Interviewer: The target is a DUF2536 domain-containing protein from Bacillaceae, with this sequence: MNFITELIHDKVEAAEAVSLLELEKKINDLIEINKALMLEVHHISYQVASSPKGFLLYSAIVHFKAKKHA

The starting binder is a nanobody, numbered sequentially along its chain: DVQLVESGGGLVQPGGSLRLSCAASGRALRDLYTGWFRQAPGKEREFVVAILTNGATIDAVSLEGRFTISRDNAKNTVYLQINSLRPEDTAVYYCASEEATDTVGLGLAESYDYWGQGTLVTVSS

Computed backbone of the complex, before any changes:
């Protein structure tokens, strides 16, 4: 494989929001940004937790990997 | 148009493992987002895991990695491997699929278009 492909590394992005809908929008924005870098989603892990102030916080870790050619 | 049929449920002991199957007809699962949900007695339906068209997966941290989804495109079947079973995993497990789009949903049940009838998993206490 050529030198350019070896420069594209795995990438982990994090996002959080106070609603699942907002979290989904942030994740999809990250997907669009990383698509331009030839990265695609490999894994998403998300959680919801109560904050000390009593509201729910939604967070996610998105693992991107290099797209495979053809 | 898509029909989903779950199988593999049953009675298991705590600490055991179980593999559920979801066989599809009407459409190829490689072209759909497919996920597993569960509903325990008296509780709301809960997202477990999902697999996207490119093979990427979505899971919930609260399930501690005990639930693994996989897809066999040749058999048009999705599997749920459940390890380290606990009594609180007792539930009816549902397979569901939705049309693949260029956006990702985080397991909202309302997003899924096709549902199976479910398979019961009982973990003895």
């Amino acid at each position: 494989m050529n030198f350019i492909t070896e420069l594209i590394h795995d990438k982990v992005e994090a996002a959080e929001a106070v609603s699942l809908l907002e979290l989904e929008k942030k994740i999809n924005d990250l997907i669009e940004i990383n698509k331009a870098l030839m990265l695609e989603v490999h894994h998403i892990s998300y959680q919801v937790a109560s904050s000390p102030k009593g509201f729910l916080l939604y967070s996610a870790i998105v693992h991107f990997k290099a797209k495979k050619h053809a | 148009d898509v029909q989903l049929v779950e199988s593999g449920g049953g009675l298991v002991q705590p600490g055991g493992s179980l593999r559920l199957s979801c066989a599809a007809s009407g459409r190829a699962l490689r072209d759909l987002y497919t996920g597993w949900f569960r509903q325990a007695p008296g509780k709301e339906r809960e997202f477990v895991v999902a697999i996207l068209t490119n093979g990427a997966t979505i899971d919930a941290v609260s399930l501690e990695g005990r639930f693994t989804i996989s897809r066999d495109n040749a058999k048009n079947t999705v599997y749920l491997q459940i390890n380290s079973l606990r009594p609180e995993d007792t539930a009816v497990y549902y397979c569901a699929s939705e049309e693949a789009t260029d956006t990702v949903g985080l397991g909202l049940a309302e997003s899924y278009d096709y549902w199976g009838q479910g398979t019961l998993v009982t973990v003895s206490s």

How does it sit?

Designer: CDR2 runs alongside a target strand, with binder residues 57, 59 and 61 making backbone hydrogen bonds across target His42, Ile44 and Tyr46. CDR3 lies against a target helix, where binder Val104, Leu106 and Leu108 cover a largely hydrophobic face from Leu20 to Ile31. All structures and outcomes here come from calculation, with nothing measured experimentally.

Interviewer: What does Gly105Glu/Leu108Ala do in CDR3?

Designer: It is computed to be strongly unfavorable, and no reliable pose emerges. Alanine may be too short to replace Leu108 against target Leu20, while the new glutamate could repel target Glu24.

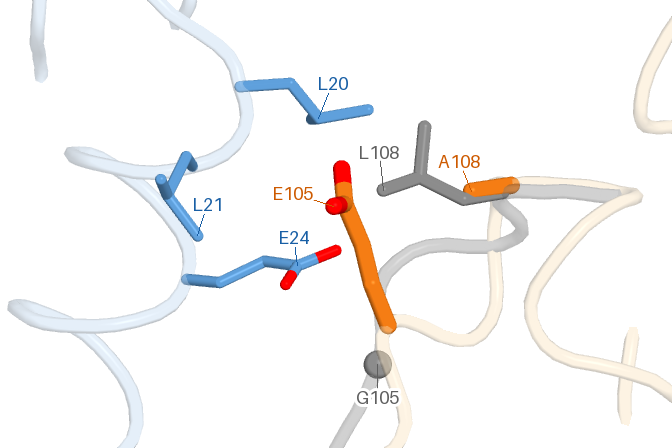
Gly105Glu/Leu108Ala overlaid on the earlier pose near target Leu20, Leu21 and Glu24, with old side chains gray, new ones orange and target residues blue. Throughout, dashed lines are the polar contacts of just the one model drawn; the description keeps to bonds found in a majority of the models.

Interviewer: And Thr103Tyr/Gly105Lys?

Designer: The calculation disfavors it. Thr103 rests on target Asn28, where a tyrosine ring might fit poorly, but the mutant's placement is too uncertain to blame either substitution.

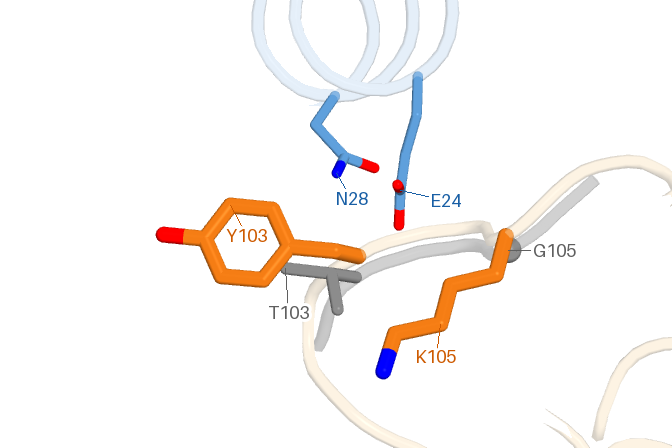
Thr103Tyr/Gly105Lys beside target Glu24 and Asn28.

Interviewer: How about Val104Pro/Gly105Ser?

Designer: That is strongly disfavored, with no dependable pose. Val104 touches target Ile31 and hydrogen-bonds through its backbone to target Asn28. Proline lacks an amide hydrogen and restricts the backbone, which could disturb that arrangement.

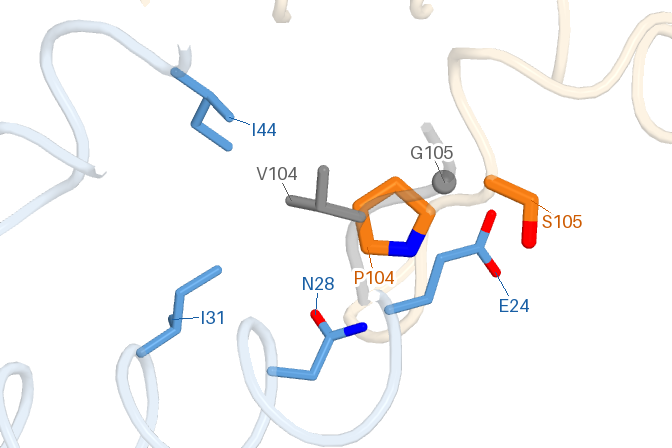
Val104Pro/Gly105Ser overlaid on the earlier pose near target Asn28 and Ile31.

Interviewer: What about Asp102Gly/Leu108Gly?

Designer: This mutant is computed to be very unfavorable and cannot be placed reliably. Asp102 only grazes the target, so lost packing against target Leu20 is a likelier cause, although two glycines could also loosen the loop.

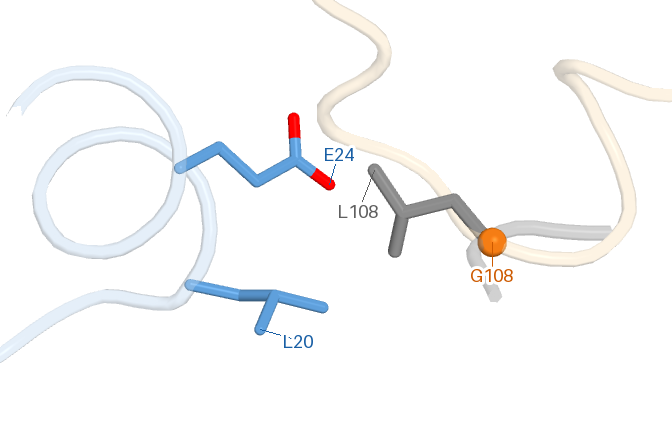
Leu108Gly overlaid on the earlier pose near target Leu20 and Glu24.

Interviewer: Suppose Thr57Val, in CDR2, accompanies Gly105Lys?

Designer: The calculation strongly favors Thr57Val/Gly105Lys, which becomes the incumbent. Valine swaps a hydroxyl for a methyl and leans on target His43, keeping the backbone bond to Ile44 but not His42. Lys105 only brushes target Glu24, though their charges are complementary. Elsewhere, binder Leu52 meets target Val41 and binder Asp102 forms a salt bridge with target Lys35, while Ile58 loses target Tyr46 and Asp59 loses target Ser45. Neither substitution can take sole credit.

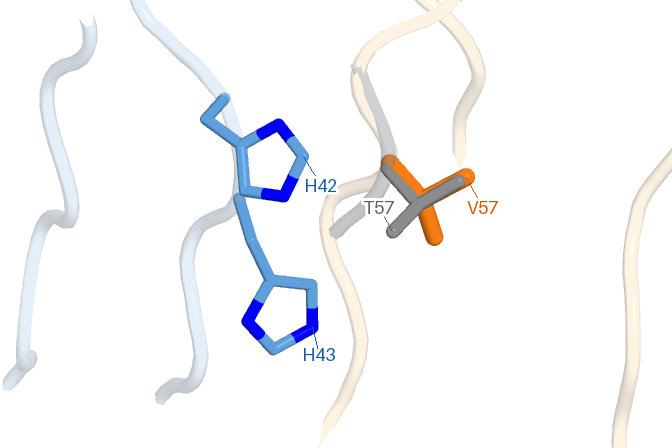
Thr57Val beside target His42 and His43.

Interviewer: From that incumbent, what does Ala56Gln/Thr103Leu do?

Designer: It is computed to be strongly unfavorable, leaving the pose unresolved. Ala56 nestles against target Val41 and His42, where glutamine may lack room. Leucine also puts a purely hydrophobic group beside the target's polar Asn28.

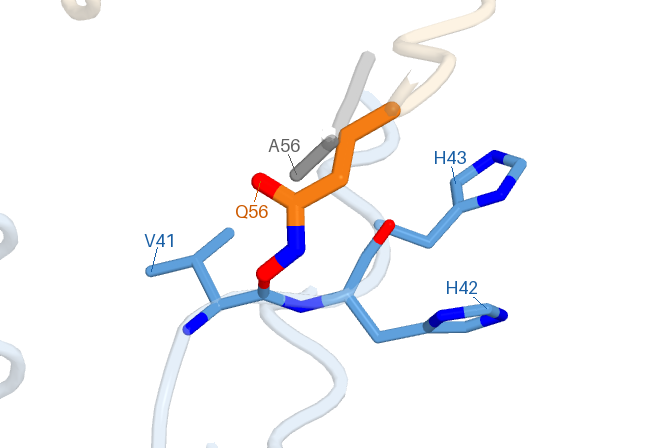
Ala56Gln beside target Val41, His42 and His43.

Interviewer: And Val57Ile/Lys105Gly?

Designer: The pair is disfavored. Ile57 still touches target His43 and regains the His42 backbone bond, and binder Asp59 recovers target Ser45. However, Gly105 makes no lasting contact, and binder Leu52 leaves target Val41. With gains and losses mixed, the contacts give no clear explanation.

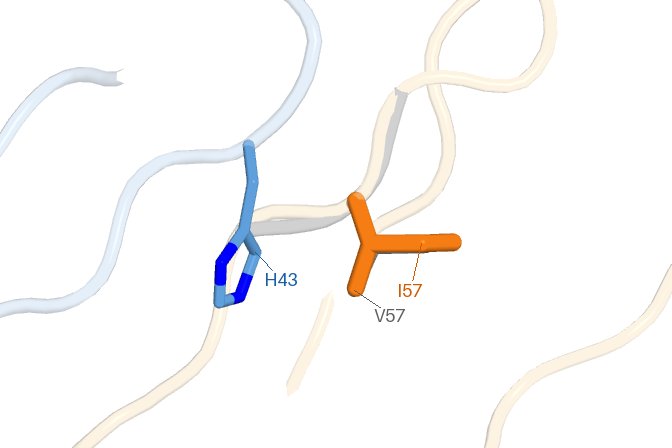
Val57Ile beside target His43.

Interviewer: How does Thr103Glu/Leu106Thr fare?

Designer: It is computed to be unfavorable. Glu103 still rests on target Asn28, but Thr106 trades leucine's packing against target Leu20, Leu23 and Glu24 for a backbone bond to Glu24. Binder Gly107 also bonds to Glu24, while binder Asn54 loses its hydrogen bond to target Glu40. The lost hydrophobic cover probably outweighs the new bonds.

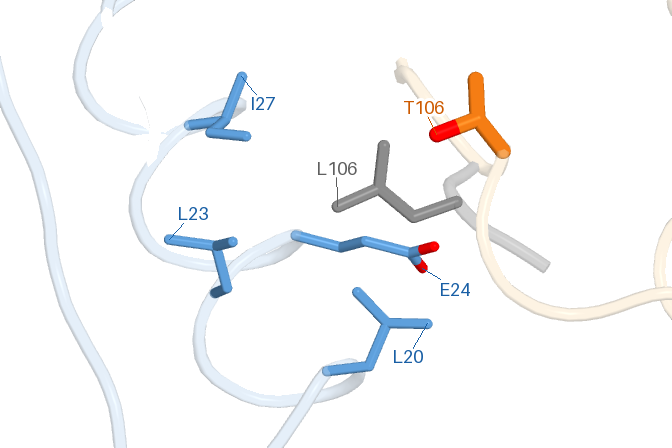
Leu106Thr beside target Leu20, Leu23, Glu24 and Ile27.

Interviewer: What about Leu52Ala/Ile58Met in CDR2?

Designer: The calculation strongly disfavors it and finds no convincing pose. Leu52 covers target Val41, and Ile58 covers target Ile44. Shortening one and making the other more flexible may loosen the packing beside the paired strands.

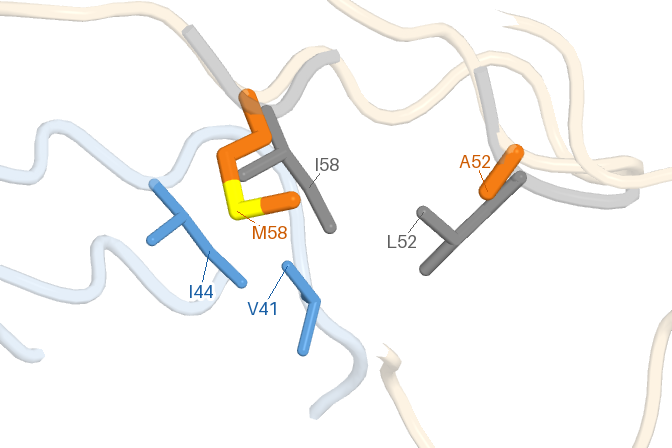
Leu52Ala/Ile58Met beside target Val41 and Ile44.

Interviewer: And Val57Leu/Lys105Ala?

Designer: That is computed to be markedly unfavorable, with its placement uncertain. Leucine lacks the beta branching that suits valine to a strand, and may fit target His43 less well. Alanine also removes the positive charge near target Glu24, so either could matter.

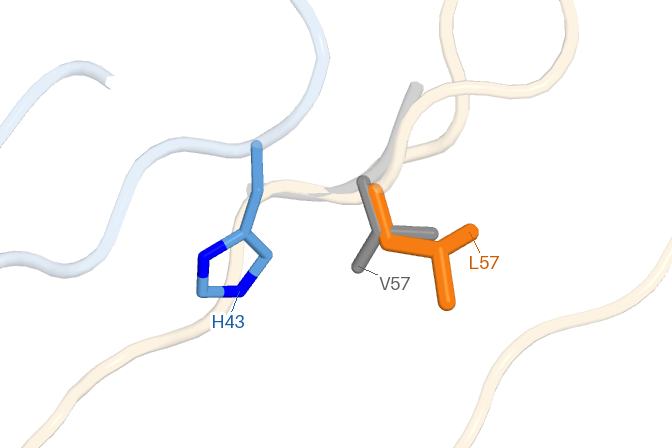
Val57Leu overlaid on the earlier pose near target His43.

Interviewer: What happens with Ile58Leu/Asp102Glu?

Designer: It is disfavored by the calculation. Leu58 reaches both target Ile44 and Tyr46, and hydrogen bonds to target His42 and Ser45 return. But Glu102, despite keeping the charge, loses the salt bridge to target Lys35. Binder Leu52 and Asn54 also let go of target Val41 and Glu40, respectively, and these losses may together tip the balance.

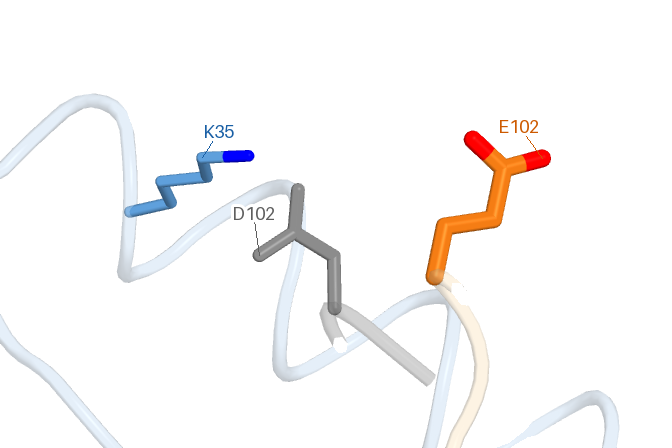
Asp102Glu beside target Lys35.

Interviewer: How about Asp59Thr/Val104Ser?

Designer: The calculation finds it strongly unfavorable, without a trustworthy pose. Asp59 hydrogen-bonds to target His43 in the middle of the strand pairing, while Val104 covers target Ile31. Losing the carboxylate and a hydrophobic contact could disturb both parts of the interface.

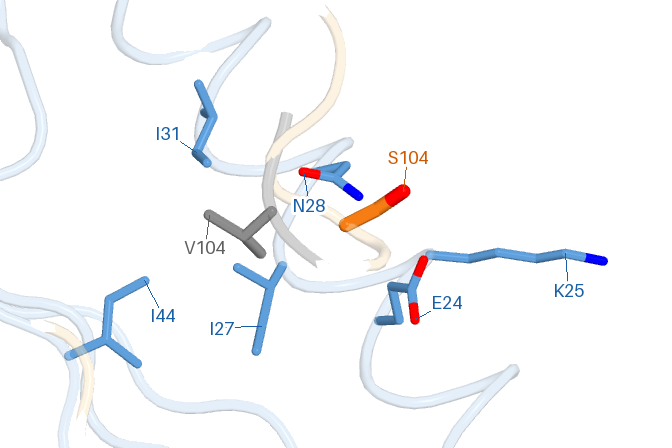
Val104Ser overlaid on the earlier pose near target Ile27, Asn28 and Ile31.

Interviewer: And Ala56Tyr/Leu106Trp?

Designer: It is heavily disfavored, and the binder's position is uncertain. Tyrosine may crowd target Val41 and His42, as glutamine might have, and tryptophan may not fit leucine's place against target Leu20 and Leu23.

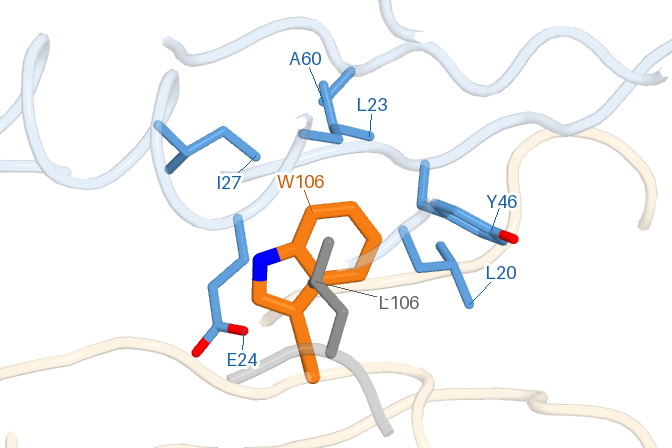
Leu106Trp near target Leu20, Leu23, Glu24, Ile27 and Tyr46.

Interviewer: What does Val104Phe/Gly107Leu do?

Designer: It is computed to be favorable and becomes the incumbent. Phe104 keeps valine's contacts with target Asn28 and Ile31, adding Glu24, Ile27 and Ile44. Where glycine only skimmed target Leu20, Leu107 settles against Leu20, Glu24 and Tyr46, with a backbone bond to Glu24. Both now bridge the target's helix and strand. That burial plausibly outweighs losing binder Asp102's salt bridge, Thr103's contact with target Asn28 and Ala60's with target Tyr46.

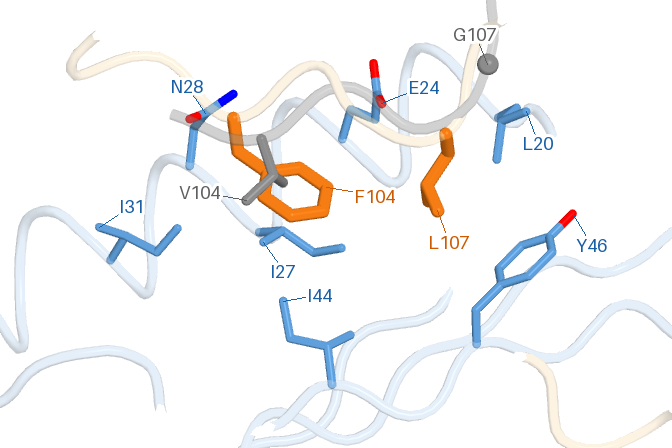
Val104Phe/Gly107Leu among target Leu20, Glu24, Ile27, Ile31, Ile44 and Tyr46.

Interviewer: On that background, what about Asn54Asp/Asp59Thr?

Designer: The calculation strongly disfavors it. Asn54 hydrogen-bonds to target Glu40 and the Val41 backbone, whereas aspartate loses both bonds and brings a negative charge close to Glu40. Thr59 keeps the strand pairing and target His43 contacts but loses the bond to target Ser45, which Asp59 has regained in the incumbent. Repulsion is a likely contributor, though Thr59 appears in both this and an earlier strongly disfavored mutant.

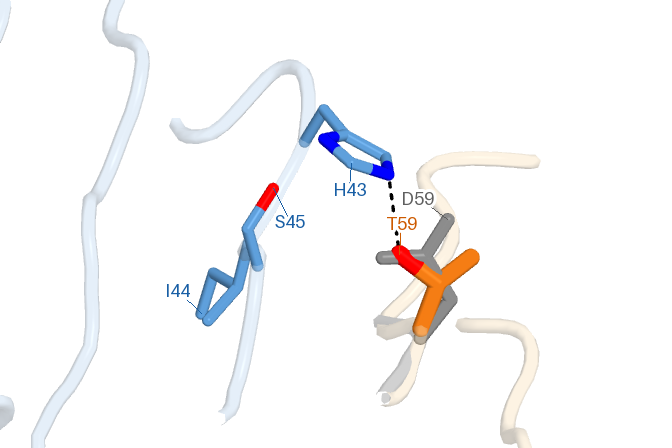
Asp59Thr beside target His43, Ile44 and Ser45.

Interviewer: And Val57Thr/Ile58Val?

Designer: It is computed to be about neutral, so the incumbent stays. Thr57 exchanges packing on target His43 for a backbone bond to His42, and binder Asp59 also stops packing against His43. Val58 still covers target Ile44. Both positions remain beta-branched, which may explain the tolerance, and valine at 57 appears dispensable in this setting.

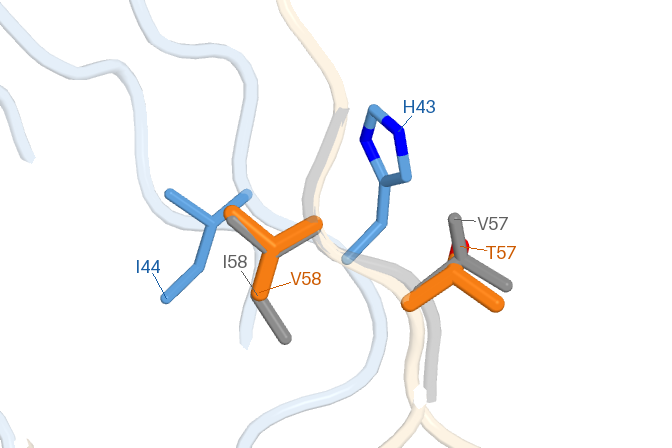
Val57Thr/Ile58Val beside target His43 and Ile44.

Interviewer: How does Tyr33His/Leu107Phe fare?

Designer: It is favored by the calculation and becomes the incumbent. Phe107 retains leucine's contacts and adds target Leu23 and Ile27, while binder Ala60 returns to target Tyr46. Position 33, in CDR1, makes no persistent contact with either side chain. The ring probably fills the space between helix and strand better, although an indirect effect of His33 cannot be excluded.

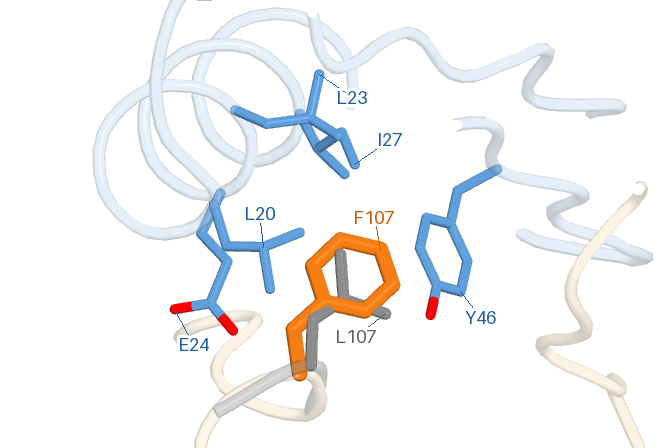
Leu107Phe among target Leu20, Leu23, Glu24, Ile27 and Tyr46.

Interviewer: Which design comes out best overall?

Designer: The one carrying Tyr33His/Thr57Val/Val104Phe/Gly105Lys/Gly107Phe. The calculation strongly favors it over the start and models its interface with confidence, though whether it really binds is unknown.

Its sequence is: DVQLVESGGGLVQPGGSLRLSCAASGRALRDLHTGWFRQAPGKEREFVVAILTNGAVIDAVSLEGRFTISRDNAKNTVYLQINSLRPEDTAVYYCASEEATDTFKLFLAESYDYWGQGTLVTVSS

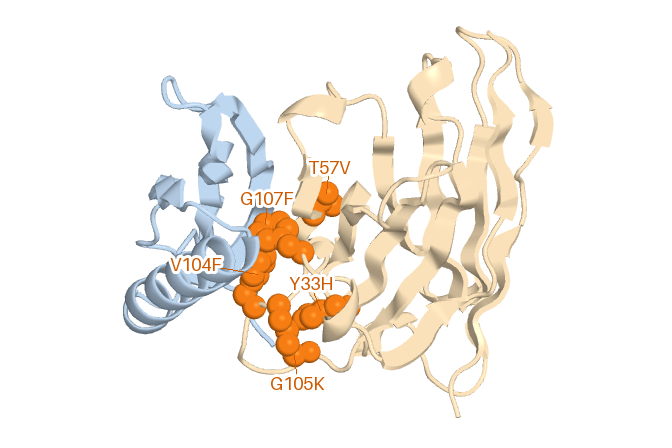
The final complex, with the target pale blue, the binder pale orange and side chains that differ from the start as orange spheres.

Interviewer: So what does this target want from a binder?

Designer: The predictions favor a paired strand beside a well-filled hydrophobic surface. In CDR2, they favor keeping Leu52 against target Val41, neutral Asn54 beside target Glu40, a small residue at 56, beta-branched residues at 57 and 58, and Asp59 bonding to target His43 and Ser45. Framework Phe47, Ala60 and Val61 add contacts around target Tyr46 and Gln47.

In CDR3, they favor phenylalanines at 104 and 107 spanning the target's helix and strand, backbone bonds to target Glu24 and Asn28, and retained leucines at 106 and 108. Lys105 is carried along, though its own contribution is uncertain.

The things to avoid appear to be negative charge near target Glu40, bulk at binder position 56, and small or polar replacements for the hydrophobic side chains facing the helix. Because the substitutions come in pairs, each of these preferences remains an inference.